The binder covers a loop-rich surface of HisH, a subunit of imidazole glycerol phosphate synthase from Pseudomonadota, where nonpolar side chains lie among exposed backbone groups and charged residues. It is a helical minibinder of 75 residues.

Target sequence: MNIAIIDYGSGNIRSAFKALERARNDLNIIGSVQVVDKPKDVDQATHIILPGVGAFGDCIRALNNLEGMRDALDKAVIREGKPFLGICVGMQLLSKLGIEFGEHSGLGWLNSKVIPIEPTHPDMKIPHMGWNDITISKTHPIFEGISNGDHVYFVHSYHMSCKNKQDIIATVNYGFPVIAAVGKENIVGVQFHPEKSQAKGLKCLQNFIKWRP

Starting binder: QRELTEEERREREERRRRANDEFEKAIMKYLDTIDPDDPRFGKLSLGSPEFEELVKNAPPELKAAYEAYLEEERQ

Predicted starting complex, target first:
Amino acid sequence: MNIAIIDYGSGNIRSAFKALERARNDLNIIGSVQVVDKPKDVDQATHIILPGVGAFGDCIRALNNLEGMRDALDKAVIREGKPFLGICVGMQLLSKLGIEFGEHSGLGWLNSKVIPIEPTHPDMKIPHMGWNDITISKTHPIFEGISNGDHVYFVHSYHMSCKNKQDIIATVNYGFPVIAAVGKENIVGVQFHPEKSQAKGLKCLQNFIKWRP
Amino acid sequence: QRELTEEERREREERRRRANDEFEKAIMKYLDTIDPDDPRFGKLSLGSPEFEELVKNAPPELKAAYEAYLEEERQ
Repeated sequence: MNIAIIDYGSGNIRSAFKALERARNDLNIIGSVQVVDKPKDVDQATHIILPGVGAFGDCIRALNNLEGMRDALDKAVIREGKPFLGICVGMQLLSKLGIEFGEHSGLGWLNSKVIPIEPTHPDMKIPHMGWNDITISKTHPIFEGISNGDHVYFVHSYHMSCKNKQDIIATVNYGFPVIAAVGKENIVGVQFHPEKSQAKGLKCLQNFIKWRP
Repeated sequence: QRELTEEERREREERRRRANDEFEKAIMKYLDTIDPDDPRFGKLSLGSPEFEELVKNAPPELKAAYEAYLEEERQ
């Protein structure tokens, strides 16, 4: 097993690496977790993780600047069906469009867009920052052993809007139902940070490592 | 009490979103340096006493980003 964490200059790489190494060790799986920035490393991976924090536009530009990486990801994920996990902005980049100081094209793997969280109450703070309950609306392997009402850690100011409701796996209530997880075939994304969500986050990462879509 | 023009509302909102984005970036960078098993994570929400204490002892970049965020949130 060869788990590749894509380093395009964004995301909590250190936390993600440590959490995935812990998850792999807890499962007694032989293999490696690698922080990678080259197409050949994606070609050799069995599992791909795209982390991300910050602005959608900055993240997609940084990813596009890795020569050959977009093509390698399309090949590995879309054509070869390798399991893929997007974390936080890495989930958001699955979208066709990000709306953040203008419009930015994403990976386009999901028929979705990323838009600002609009406060529905005067007391509502942006960013959505803290532990919050998730509601699992669709059975998915990533949530095996995780129940409605379990807490995970969020930090984000933008949210995904999906045209295909079948892609929605989980939501979180923050004034309205905010998408917390999405999935389509071998692709999964989470808005929360499993690498910071302690036991339940670690369980999600273990489930991803075991996942054979 | 003066009402804002449409252009003033747009400019204020853009400043607020920029301050918000810089704060979010700064806090996430700082949180990446903290052990995820730190018990303080169990109570870290924006504006909580635990969050205020965390920022109080944080690097100058995070403190400045948070102060700018608070300034724009006040209107």

Every structure and binding outcome here is computed, and nothing is measured. Each variant is built on the working design, the best so far, and compared with it. Target residues are marked as such; all others belong to the binder.

Q: Does the Asp32Thr/Asp38Glu/Leu44His variant gain or lose affinity compared with the starting design?

A: It is predicted to lose a great deal. In helix 1, Asp32 hydrogen-bonds to target Arg14 and Ser15 and forms a salt bridge with target Lys196; neutral threonine keeps only the packing against target Asn12. In the following loop, His44 gives up leucine's hold on target Tyr153, and nearby backbone bonds to target Met129 and Trp131 disappear. Position 38 stays peripheral. Either disrupted site could explain the decline.

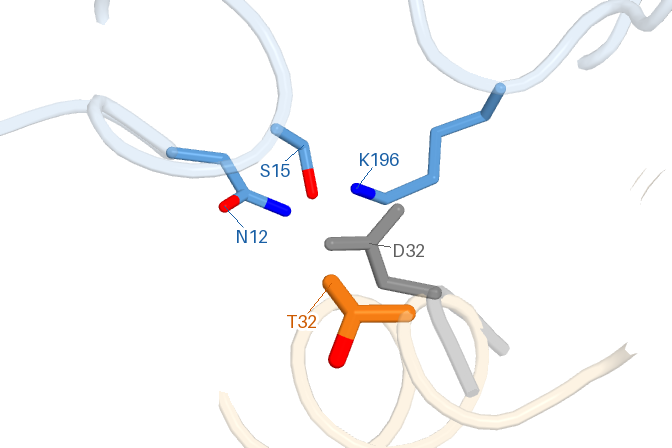
Asp32Thr near target Asn12, Ser15 and Lys196, with the old binder laid onto the new pose, the old side chain gray, the new one orange and target residues blue. Only one of the repeated predictions is pictured each time, with dashes for its possible hydrogen bonds; the discussion ignores those that don't recur across predictions.

Q: If we introduce Glu24Gln/Met28His/Thr33Tyr, should we expect the binder to improve?

A: No, expect a decline. Along helix 1, Gln24 loses contact with target Val155 and the bond to the backbone of target Ser157, while His28 no longer reaches target Lys196. Tyr33 gains packing against target Arg14. Polar histidine may suit the site by target Val53 and Val155 less well than flexible methionine.

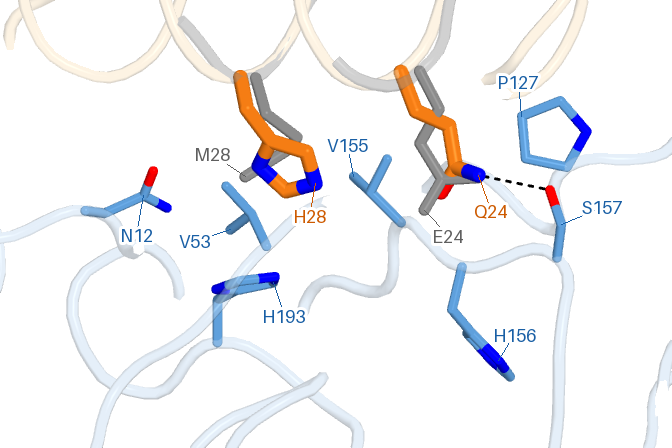
Met28His and Glu24Gln with target Val53, Val155, Ser157 and His193.

Q: In your view, is Glu14Phe/Asn20Leu/Phe51Ala a gain or a loss for binding?

A: Seemingly a loss, as modelled. Phe14 rests against target Phe101, as glutamate does. Leu20 trades a hydrogen bond to target Ser157 for wider packing, and in helix 2, Ala51 scarcely reaches target Met129. Uncovering that nonpolar side chain may contribute.

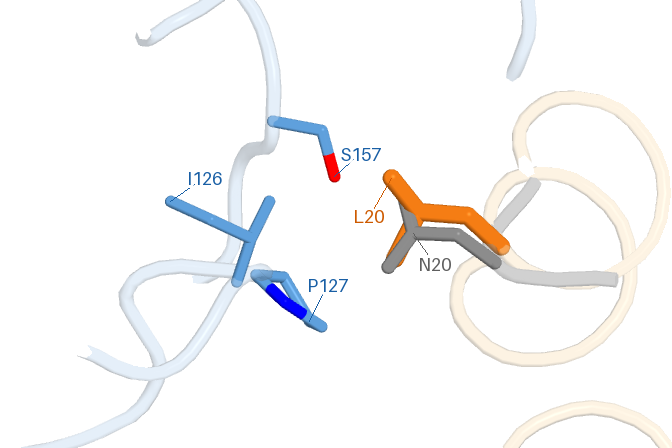
Asn20Leu with target Ile126, Pro127 and Ser157.

Q: Does Arg17Tyr/Asp21Ala/Glu24Ile gain or lose affinity against the working design?

A: Neither; predicted affinity is conserved, and the starting design stays. Tyr17 adds contact with target Ala55 and Tyr158 and bonds to target Glu100, while Ala21 removes a negative charge near that glutamate. Ile24 packs against target Pro127, Val155 and His156 but gives up hydrogen bonding to target Ser157. Gains and losses may cancel.

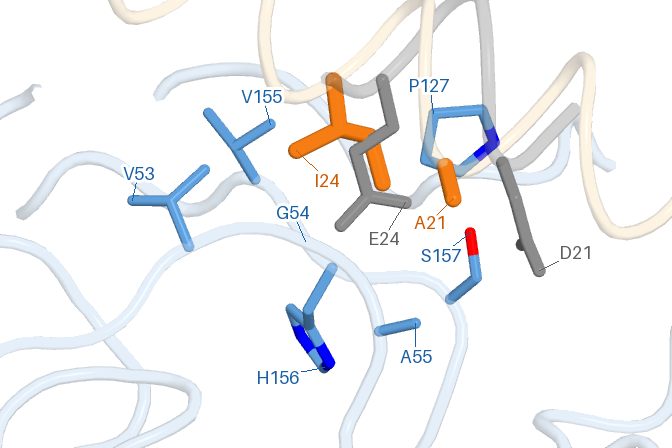
Glu24Ile and Asp21Ala with target Gly54, Ala55, Pro127, Val155 and His156.

Q: Should we expect Glu13Arg/Lys43Gly/Ser45Asn to improve the binder?

A: Yes, improvement is expected, and this becomes the working design. Where Ser45 only grazes the surface, Asn45 lies against target Gly130 and hydrogen-bonds to the backbone of target Trp131. Its longer amide plausibly secures the loop, perhaps helped by flexible Gly43. Position 13 makes no lasting contact either way, but no change is tested alone.

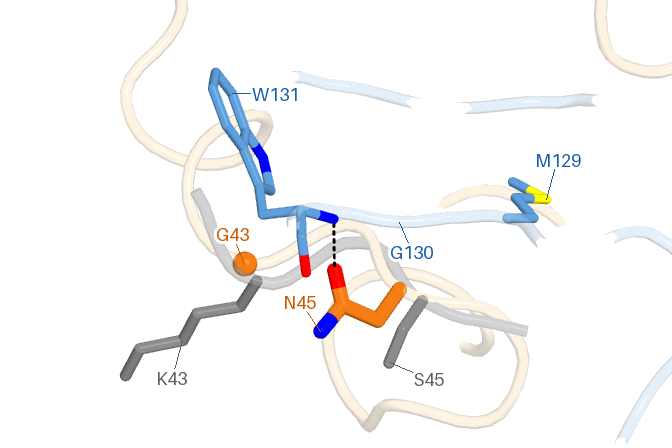
Ser45Asn and Lys43Gly with target Met129, Gly130 and Trp131.

Q: Would you call Glu24Ile/Ile27Phe/Phe41Met a gain or a loss?

A: A predicted gain, and all three changes join the working design. Ile27 meets only target Met129, whereas Phe27 also reaches target Tyr153 and Val155. Ile24 keeps glutamate's packing without its bonds to target Ser157, and Met41 packs less widely than phenylalanine while retaining the backbone bond to target Trp131. A more hydrophobic helix face may suit this patch, though Glu24Ile brings no net gain in its earlier combination.

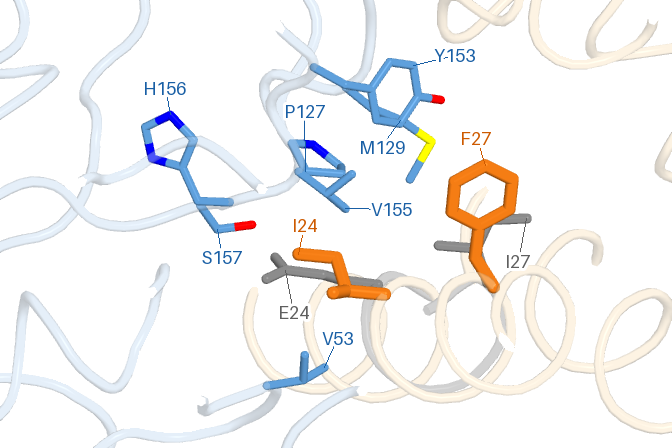
Glu24Ile and Ile27Phe with target Pro127, Met129, Tyr153 and Val155.

Q: Does Arg18Gln/Phe23Leu/Leu46Tyr gain or lose affinity?

A: Neither; computed affinity holds, and the changes are set aside. Gln18 still meets target Phe101. Leu23 and Tyr46 leave target Pro127 but stay against target Met129, with the backbone bond from position 46 intact. A new salt bridge from Glu73 to target Lys125 may compensate.

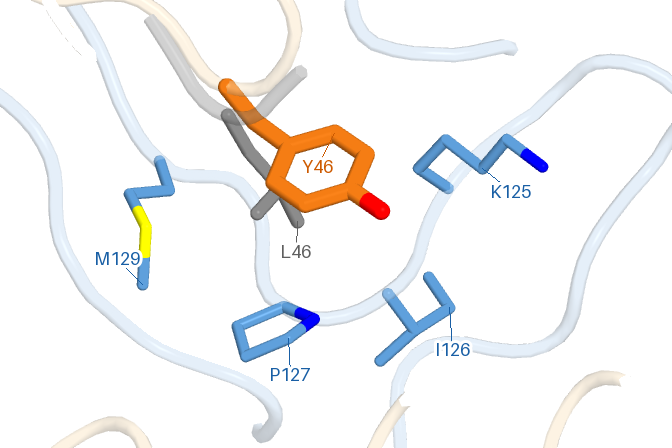
Leu46Tyr with target Lys125, Ile126, Pro127 and Met129.

Q: If we introduce Gly42Val/Leu44Gly/Asn45Phe, should the binder improve?

A: No, expect a decline. Gly44 loses both packing and backbone bonding with target Tyr153. Phe45 lies against target Asn132 and Tyr174 but cannot make asparagine's bond to target Trp131, and position 42 remains marginal. The new aromatic contact apparently cannot replace the loop's specific attachments.

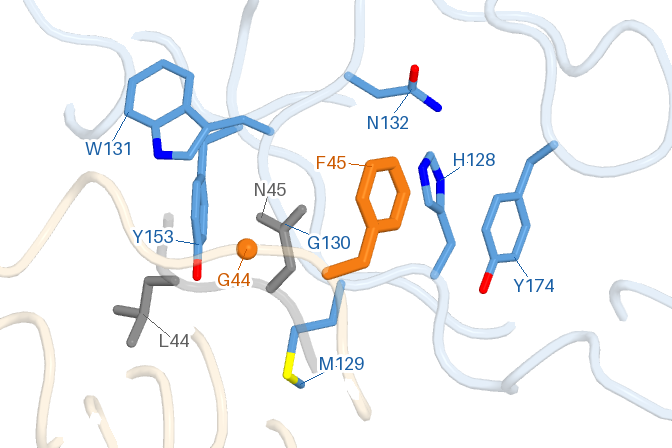
Asn45Phe and Leu44Gly with target Trp131, Asn132, Tyr153 and Tyr174.

Q: Is Asn20Val/Met41Val/Gly47Ala a gain or a loss, in your view?

A: Seemingly a wash in the prediction, so it is not kept. Val20 preserves contact with target Pro127, and Ala47 just brushes target Lys125. Val41 loses packing against target Tyr153 yet keeps its backbone bond to target Trp131, suggesting some freedom in this side chain.

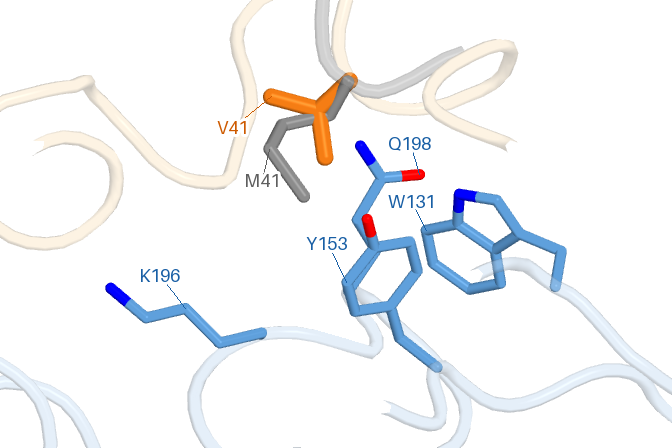
Met41Val with target Trp131, Tyr153, Lys196 and Gln198.

Q: Does Asp21Ala/Met28Ile/Lys29Arg gain or lose affinity?

A: Neither; modelled affinity is conserved, and the working design stands. Ala21 removes the charge near target Glu100 and meets target Phe101. Ile28 loses target His193 and a backbone bond to target Asn12 but still covers target Val53 and Val155, so another nonpolar residue seems acceptable here. Position 29 stays off the interface.

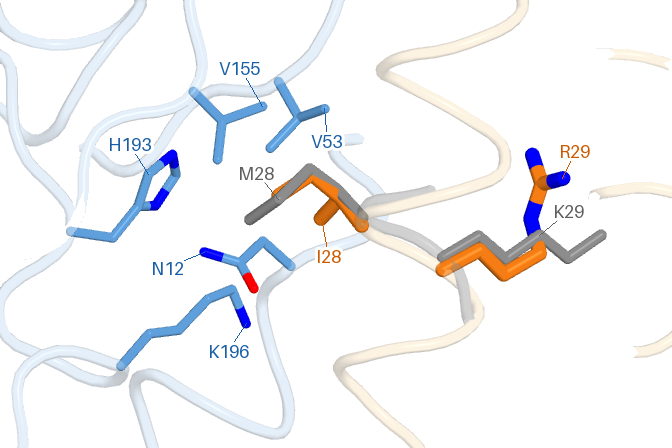
Met28Ile and Lys29Arg with target Asn12, Val53, Val155 and Lys196.

Q: Should we expect improvement from Asp21Lys/Phe23Tyr/Leu31Phe?

A: No, expect a decline. Lys21 replaces a like-charge pairing with a salt bridge to target Asp58, Phe31 adds packing against target Tyr153 and Lys196, and Tyr23 keeps phenylalanine's partners. However, Ile24 loses target Val155 and His156. The bulkier residues may shift the helix off this central patch.

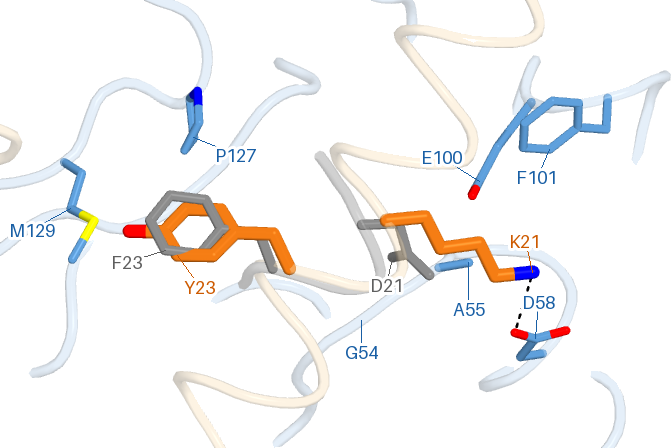
Asp21Lys and Phe23Tyr with target Asp58, Glu100, Pro127 and Met129.

Q: Would you judge Phe23Tyr/Lys29Leu/Tyr69His a gain or a loss?

A: A large predicted loss. In helix 3, Tyr69 covers target Ile126 and Pro127 and bonds to the backbone of target Ile126; the shorter histidine hardly reaches them. Tyr23 retains the old contacts, and position 29 still has no steady partner. Losing Tyr69 is the likeliest cause, although Phe23Tyr also appears in the preceding decline.

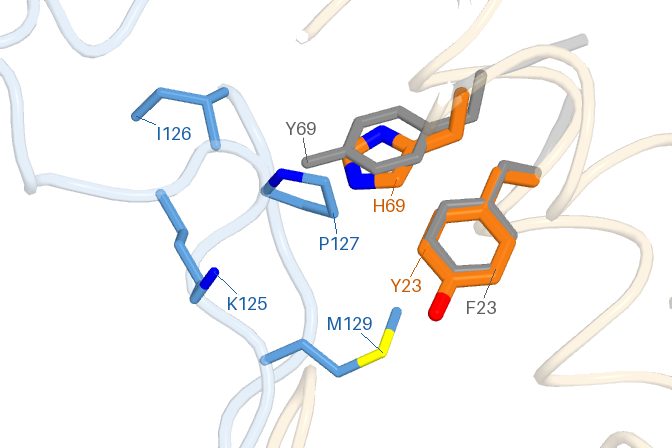
Phe23Tyr and Tyr69His with target Ile126, Pro127 and Met129.

Q: Does Leu31Met/Pro36Ile/Leu44Met gain or lose affinity?

A: Neither; expected affinity is about the same, and nothing carries forward. Met31 keeps the backbone bond to target Lys196, and Met44 preserves leucine's hold on target Tyr153. In the loop, Ile36 adds packing against target Glu195, Gln198 and Leu202, perhaps offset by Asp32 losing its salt bridge.

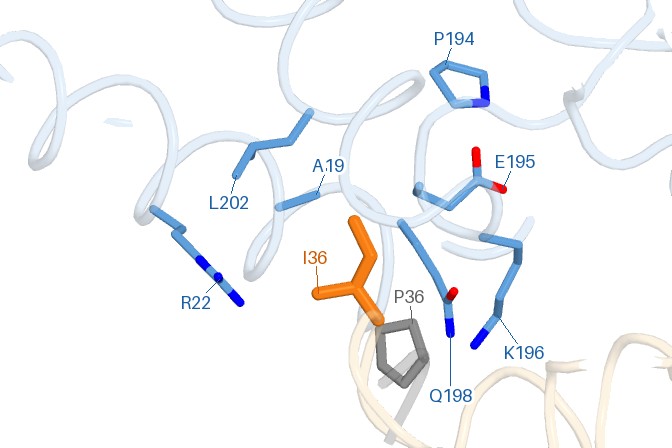
Pro36Ile with target Glu195, Gln198 and Leu202.

Q: If we introduce Asp21Glu/Phe27Ala/Glu73Gln, should the binder improve?

A: No, expect no meaningful change; the working design stays. Ala27 surrenders the ring's packing against target Met129, Tyr153 and Val155. Glu21, though still near target Glu100, gains a bond to target Ser157 and contact with target Tyr158, which may compensate. Position 73 remains marginal. Phe27 therefore appears dispensable in this combination.

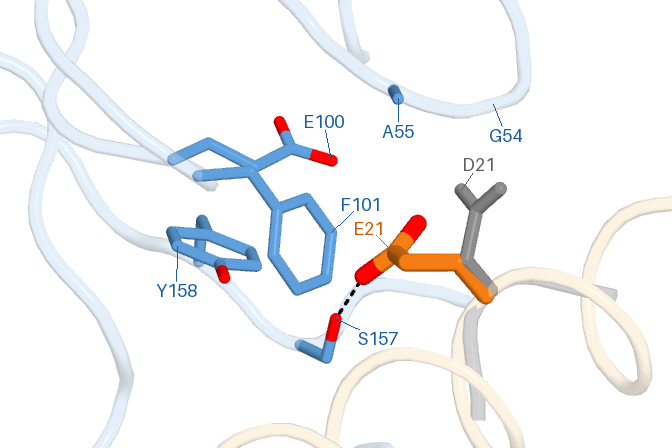
Asp21Glu with target Glu100, Ser157 and Tyr158.

Q: In your view, is Phe27Ile/Lys29Pro/Leu46Phe a gain or a loss?

A: Seemingly a loss, by prediction. Phe46 keeps leucine's contacts, but Ile27 falls short of target Tyr153 and Val155. Pro29, like lysine, has no steady target contact, yet Ile24, Lys25 and Met28 all lose packing. Proline lacks the backbone hydrogen a helix relies on and may distort helix 1.

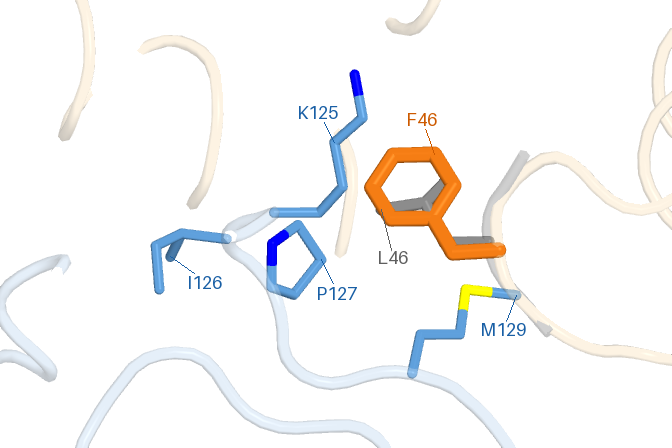
Leu46Phe with target Lys125, Pro127 and Met129.

Q: Does Arg18Trp/Leu31Phe/Leu46Gln gain or lose affinity?

A: It loses predicted affinity. Trp18 still meets target Phe101, while Gln46 exchanges packing against target Pro127 for a bond to its backbone. Phe31 reaches target Tyr153 and Lys196, as Phe27 loses the former and Asp32 its salt bridge to the latter. Crowding at 31 or polarity at 46 could be responsible.

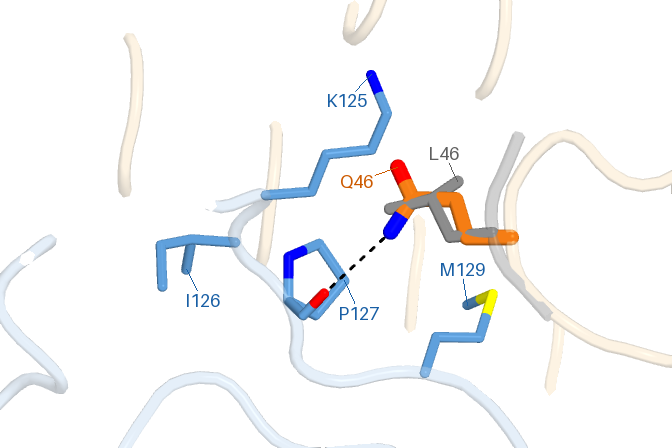
Leu46Gln with target Lys125, Pro127 and Met129.

The best design overall combines Glu13Arg/Lys43Gly/Ser45Asn with Glu24Ile/Ile27Phe/Phe41Met. It is predicted to bind better than the start, with a confidently modelled interface.

Final binder: QRELTEEERRERRERRRRANDEFIKAFMKYLDTIDPDDPRMGGLNLGSPEFEELVKNAPPELKAAYEAYLEEERQ

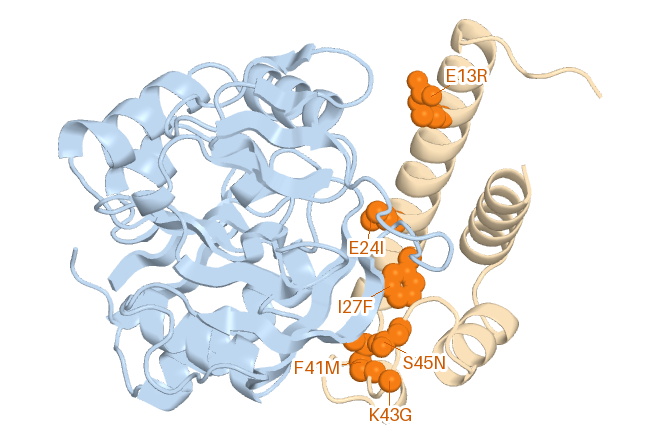
The whole final complex, with the target pale blue, the binder pale orange and side chains that differ from the start as orange spheres.

The predictions favor a nonpolar face on helix 1, with Phe23, Ile24, Phe27 and Met28 covering target Pro127, Met129, Tyr153, Val155 and Val53. Size is negotiable, since Leu23, Ala27 and Ile28 each occur in variants that hold steady. Around this face, they favor Asp32 for hydrogen bonding near target Ser15, a large nonpolar residue at 51 against target Met129, and Tyr69 reaching the backbone of target Ile126. In the loop, they favor leucine or methionine at 44 against target Tyr153, Asn45 bonding to target Trp131, and leucine or tyrosine at 46 with its backbone paired to target Met129.

The predictions disfavor shortening the side chains at 44, 51 and 69, removing the hydrogen bonding at 32 and 45, and placing proline within helix 1. Tyr23, Phe31 and polar replacements at 28, 44 or 46 appear only in declining variants. Because changes always come in groups, each preference is an inference, but added contacts generally seem to help little when existing ones are disturbed.